# An antibody against a loop-rich protein surface

The surface this antibody Fv covers is mostly loops, with a hydrophobic patch, several acidic side chains and exposed backbone. It belongs to a large polyvalent protein associated domain-containing protein from Oscillospiraceae. Every structure here comes from a model, and every effect on binding is predicted from those structures rather than measured.

Target: MEKAKTYQVEGATLTIPLQYDQKTGKYMEVYPDFLEHPIYTPEGHPIMLTLEDACAFGEERSAGEGLIDCGSCRFYRPFSNTLIGVCGHEKNRKA

Starting design: VH: QVKLQQSGAEFVKAGASVKLSCKTSGYRSAFGLTHWVKQSPGQGLEWIGEINAFNGNINYNQKFKGKATLTVDKSSSTAYMHLNSLTSEDSAVYYCTSQSPYDISWGQGTTVTVSS VL: DIELTQSPLSLPVSLGDQASISCTSSQSYVDSDGYSYIHWYLQKPGQSPKLLIYTVSKLASGVPDRFSGSGSGTDFTLKISRVEAADLGIYFCSQETLLELTFGGGTKLEIK

Numbering is sequential along each chain. Each mutant is compared with the parent sequence, the best design up to that point.

## Around the target's L35 and K91

What happens with heavy-chain F54W/Y102K? The mutant ranks worse. In CDR-H2, F54 rests against target L35, P38 and P46, while Y102 in CDR-H3 grazes target L67. Tryptophan may be too bulky, but the mutant's pose is uncertain and neither swap can be singled out.

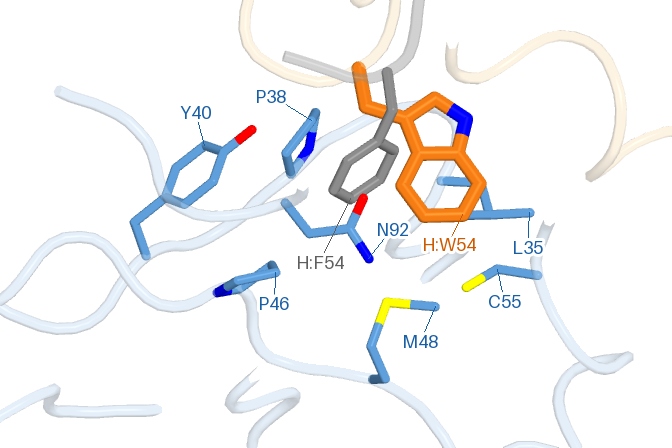
Heavy-chain F54W near target L35, P38 and P46, with the old side chain gray, the new one orange and target residues blue. The close-ups each come from a single predicted structure, whose polar contacts are dashed; only those that persist from model to model count as bonds in the text.

How does heavy-chain N55S fare? It is predicted to impair binding. N55 hydrogen-bonds to the backbone of target K91 and R93. Serine may be too short to do the same, though no reliable pose confirms this.

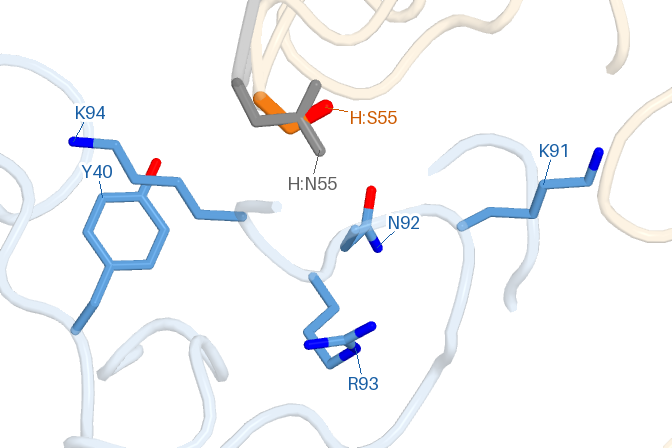
Heavy-chain N55S beside target K91, N92 and R93.

What about heavy-chain A30S/F31R, in CDR-H1? The pair ranks better and enters the parent sequence. Neither old residue holds a steady contact. S30 only brushes target L35, but R31 lies against L35 and C55 and hydrogen-bonds to the D53 backbone. Arginine's long stem and polar tip plausibly suit this mixed surface.

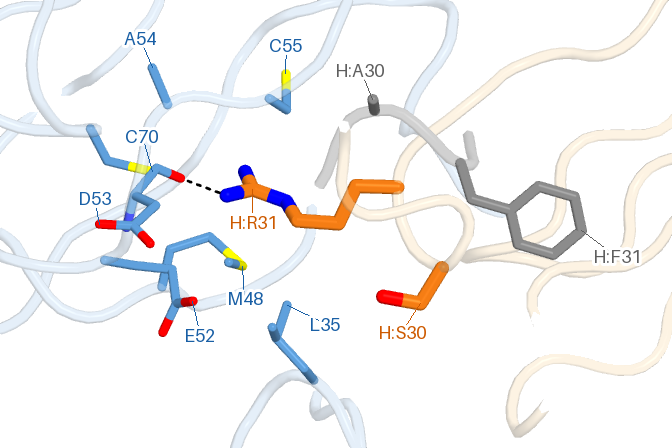
Heavy-chain A30S/F31R near target L35, D53 and C55, with the old binder laid onto the new pose.

And heavy-chain F54L? It is predicted to stabilize the complex and is kept. Leucine retains the ring's contacts with target L35, P38, P46 and M48, adds N92, and trades packing on Y40 for a hydrogen bond from its own backbone. A smaller hydrophobic side chain seems to fit more snugly.

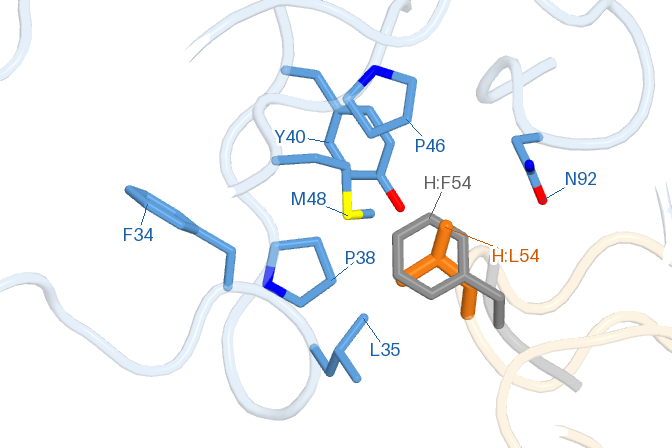
Heavy-chain F54L among target L35, P38, Y40, P46 and M48.

## Around the target's E59, K91 and L67

What does light-chain D31R do in CDR-L1? It scores above the parent sequence and is carried forward. The aspartate has no lasting contact, and the arginine just reaches target E59. A positive charge may suit that acidic neighbor better. Elsewhere, heavy-chain Y102 gains a hydrogen bond to the target's L67 backbone, while some other contacts lapse.

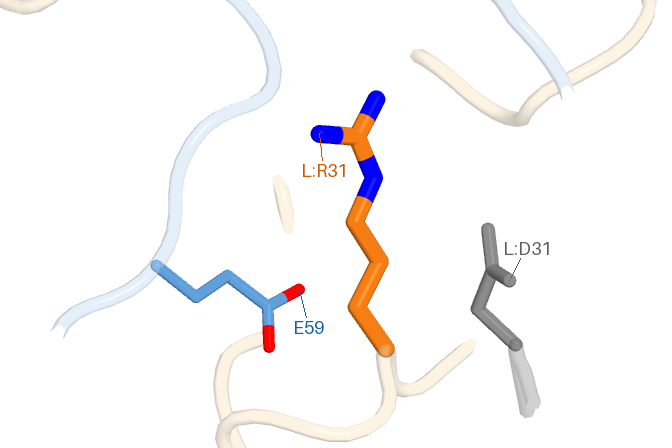
Light-chain D31R near target E59.

How does heavy-chain E50N compare? It ranks far worse. E50, in CDR-H2, forms a salt bridge with target K91, whereas the shorter, uncharged asparagine holds no steady contact. CDR-H1 contacts also shift, suggesting that this charge pair helps position the whole antibody.

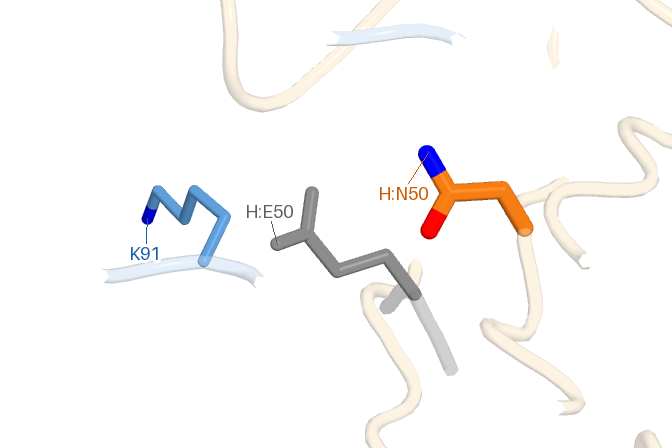
Heavy-chain E50N opposite target K91.

What follows from heavy-chain Y102A? The swap is predicted to be deleterious. Alanine cannot replace the tyrosine's hydrogen bond to the target's L67 backbone, and heavy-chain Y27 also loses its bond to target A54. Reach and a polar tip appear to matter here.

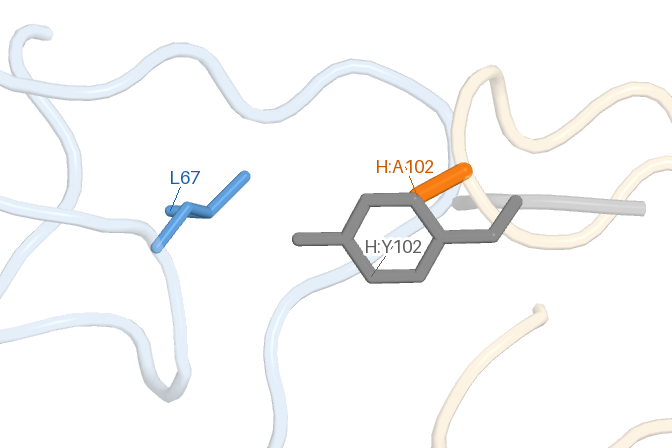
Heavy-chain Y102A near target L67.

Where does heavy-chain N55D/P101I land? Far below the parent sequence, with no dependable pose. N55 bonds to the backbone of target K91, N92 and R93, and P101 in CDR-H3 sits against target A54 and C55. Aspartate lacks asparagine's hydrogen-bond donor, and removing proline may loosen the loop; either could be responsible.

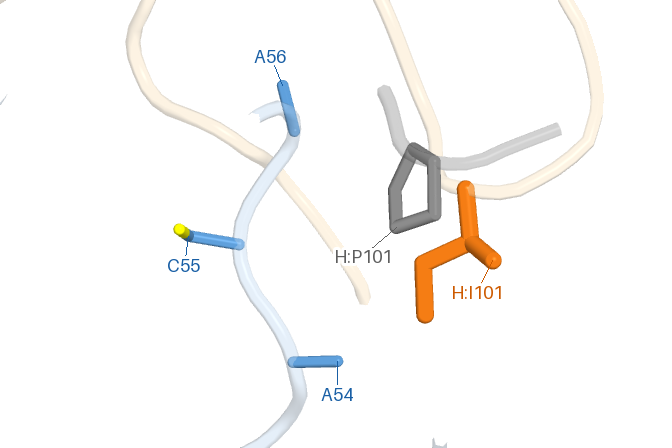
Heavy-chain P101I near target A54, C55 and A56, with the mutant laid onto the earlier design's pose.

And heavy-chain L54E/Y102S? This mutant ranks far worse, and its placement is uncertain too. It puts a charge where leucine meets the target's hydrophobic patch and removes the tyrosine that reaches target L67. Both swaps could plausibly contribute.

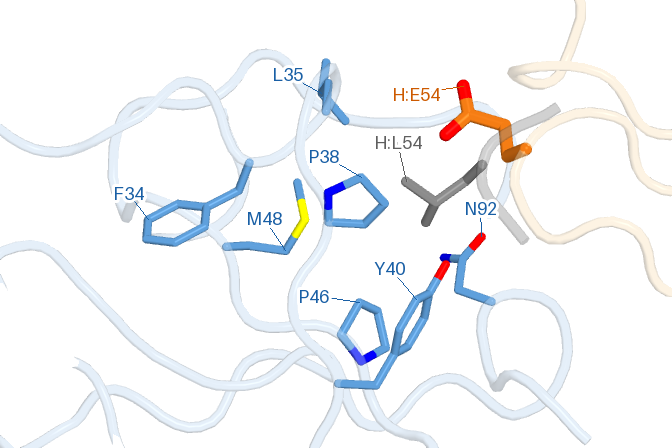
Heavy-chain L54E among target L35, P38, P46 and M48.

What about light-chain L99H, in CDR-L3? It is predicted to be neutral and is not kept. Neither side chain makes steady contact with the target, which probably explains the indifference.

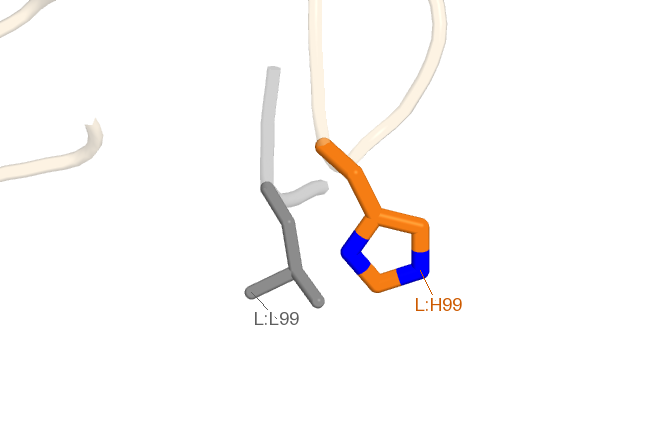
Light-chain L99H, with no target residue close enough to draw.

## The first CDR loops and their neighbors

How does heavy-chain R28Y/light-chain D33N fare? It scores below the parent sequence. Heavy-chain R28 forms salt bridges with target D33 and E36 and leans on L35; tyrosine keeps none of this. Light-chain N33 replaces a like-charge encounter with target E59 by a hydrogen bond. That looks helpful, so losing the arginine is the likelier cost.

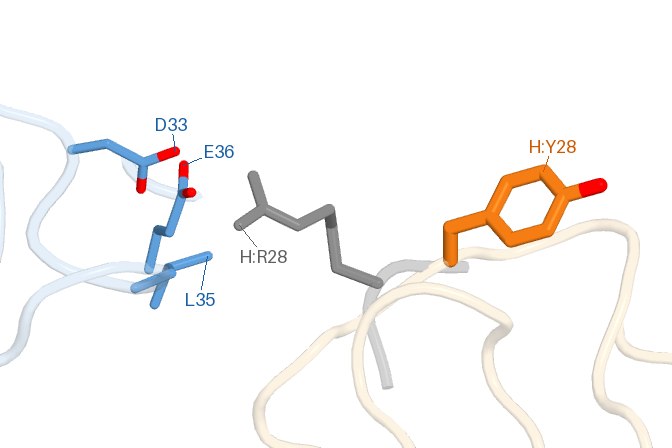
Heavy-chain R28Y near target D33, L35 and E36.

What does light-chain R31Y do? It is predicted to destabilize the complex greatly. Arginine's slight contact with target E59 gives way to equally slight ones with H89 and K91, and heavy-chain R28 loses its bridge to target E36. Charge may matter, but these contacts hardly explain so large an effect.

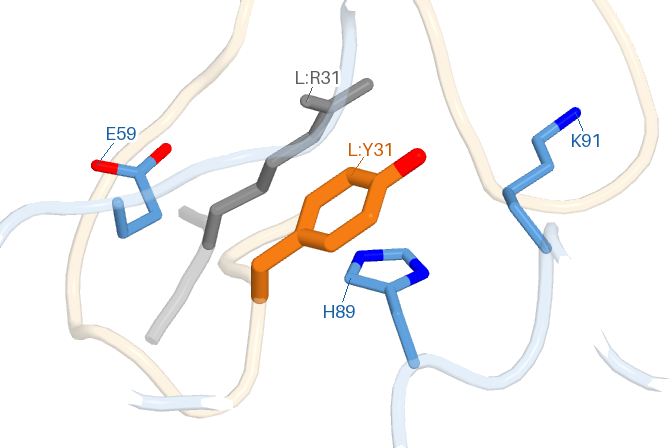
Light-chain R31Y near target E59, H89 and K91.

And heavy-chain R31M? It ranks worse. Methionine still lies against target L35 and C55 and adds M48, but the hydrogen bonds to the D53 and A56 backbone disappear. Hydrophobic contact alone apparently cannot replace arginine's polar tip.

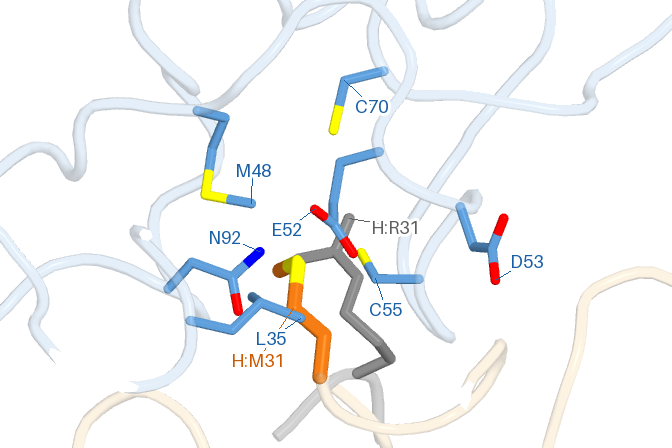
Heavy-chain R31M near target L35, M48, D53 and C55.

Where does heavy-chain R31I/L33E stand? It scores far below the parent sequence. Isoleucine keeps the packing and the backbone bond to target A56 but loses the bond to D53. E33 stays against target F57, as leucine does, and adds a salt bridge to K91. Meanwhile, heavy-chain Y27 and R28 lose contacts. A new salt bridge is thus no guarantee, though the cost cannot be divided between the swaps.

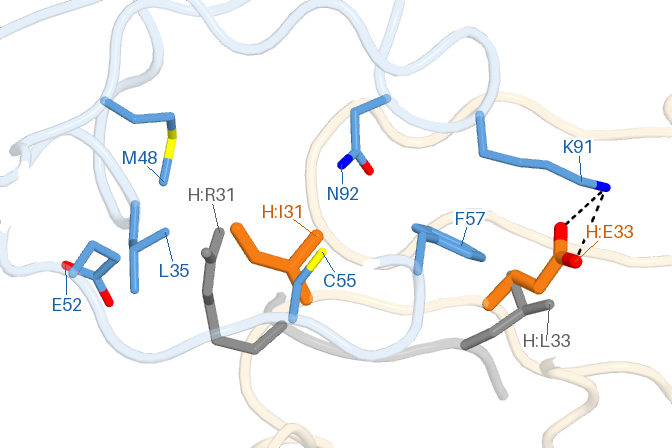
Heavy-chain R31I/L33E near target L35, C55, F57 and K91.

What happens when heavy-chain S30A restores the starting residue? The ranking is about the same, so serine stays. Both residues merely skim target L35, which suggests that F31R supplies the earlier gain from A30S/F31R.

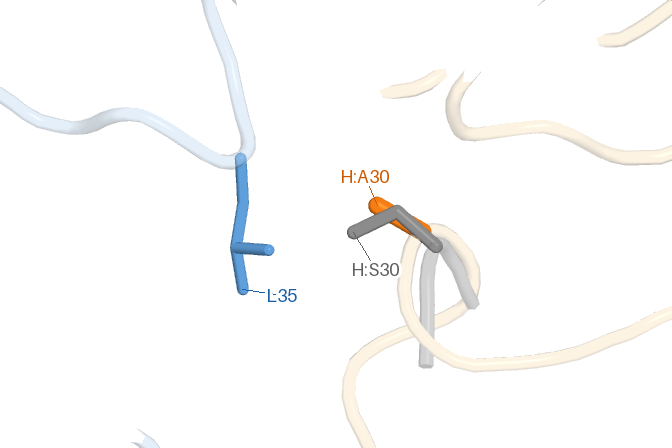
Heavy-chain S30A beside target L35.

How about heavy-chain S29I/light-chain E100S? The pair is predicted to improve binding and is adopted. Neither position touches the target steadily, before or after. Heavy-chain framework residue K74 gains a hydrogen bond to the target's E36 backbone as heavy-chain R28 loses its bridge to E36. The contacts leave the gain unexplained, and neither swap can claim it alone.

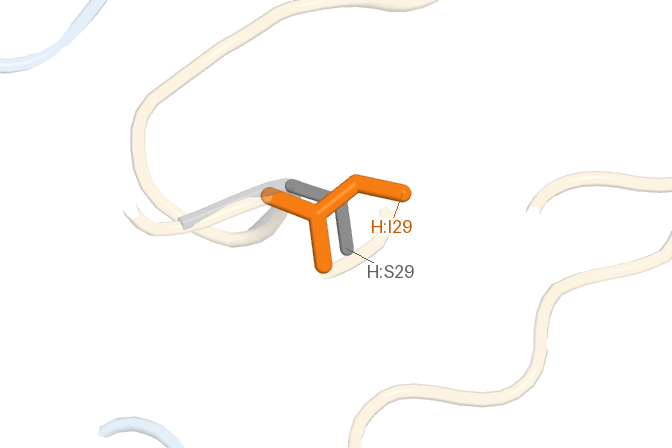
Heavy-chain S29I, with no target residue close enough to draw.

What comes of heavy-chain R28I/S100F? It ranks far worse. I28 keeps contact with target L35 but gives up the salt bridge to D33, while F100 in CDR-H3, like serine, only grazes target A56. Heavy-chain R31 swaps its bond to the target's D53 backbone for salt bridges with E52 and D53. The lost charge and the added bulk are both suspects.

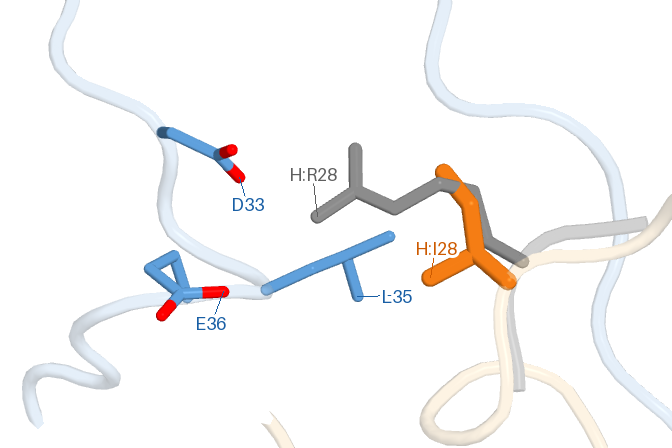
Heavy-chain R28I near target D33, L35 and E36.

## The whole interface

The best design carries heavy-chain S29I/A30S/F31R/F54L and light-chain D31R/E100S. It ranks far better than the start, with a confidently modelled interface.

Final design: VH: QVKLQQSGAEFVKAGASVKLSCKTSGYRISRGLTHWVKQSPGQGLEWIGEINALNGNINYNQKFKGKATLTVDKSSSTAYMHLNSLTSEDSAVYYCTSQSPYDISWGQGTTVTVSS VL: DIELTQSPLSLPVSLGDQASISCTSSQSYVRSDGYSYIHWYLQKPGQSPKLLIYTVSKLASGVPDRFSGSGSGTDFTLKISRVEAADLGIYFCSQETLLSLTFGGGTKLEIK

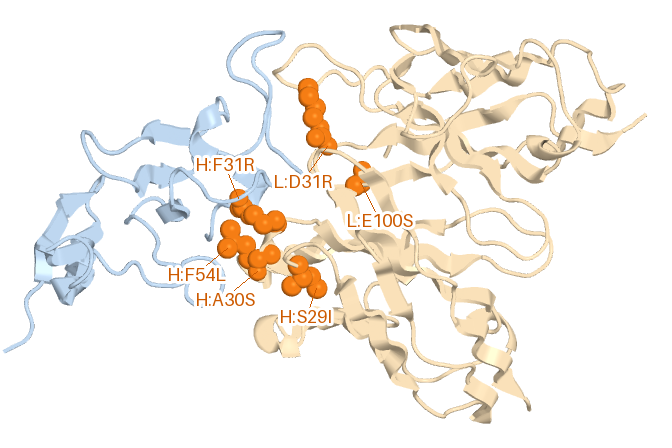
The final complex, with the target pale blue, the binder pale orange and side chains that differ from the start as orange spheres.

So what does this target want? The predictions favor a compact hydrophobic residue, leucine, at heavy-chain 54, against target L35, P38, P46 and M48. They favor arginine at heavy-chain 31, where it both packs and bonds to backbone, and at light-chain 31, near target E59. Arginine also looks preferable at heavy-chain 28, opposite target D33, although it is only replaced in paired swaps.

Around target K91, the predictions favor glutamate at heavy-chain 50 for the salt bridge and asparagine at heavy-chain 55 for bonds to the backbone. Heavy-chain N52 and N57 and light-chain L98 complete that network, though none is varied. Tyrosine suits heavy-chain 102, reaching the target's L67 backbone.

The predictions argue against neutralizing heavy-chain E50, shortening heavy-chain N55 or Y102, or trading these arginines for hydrophobic or aromatic residues. With less certainty, they also disfavor extra bulk or a negative charge at heavy-chain 54.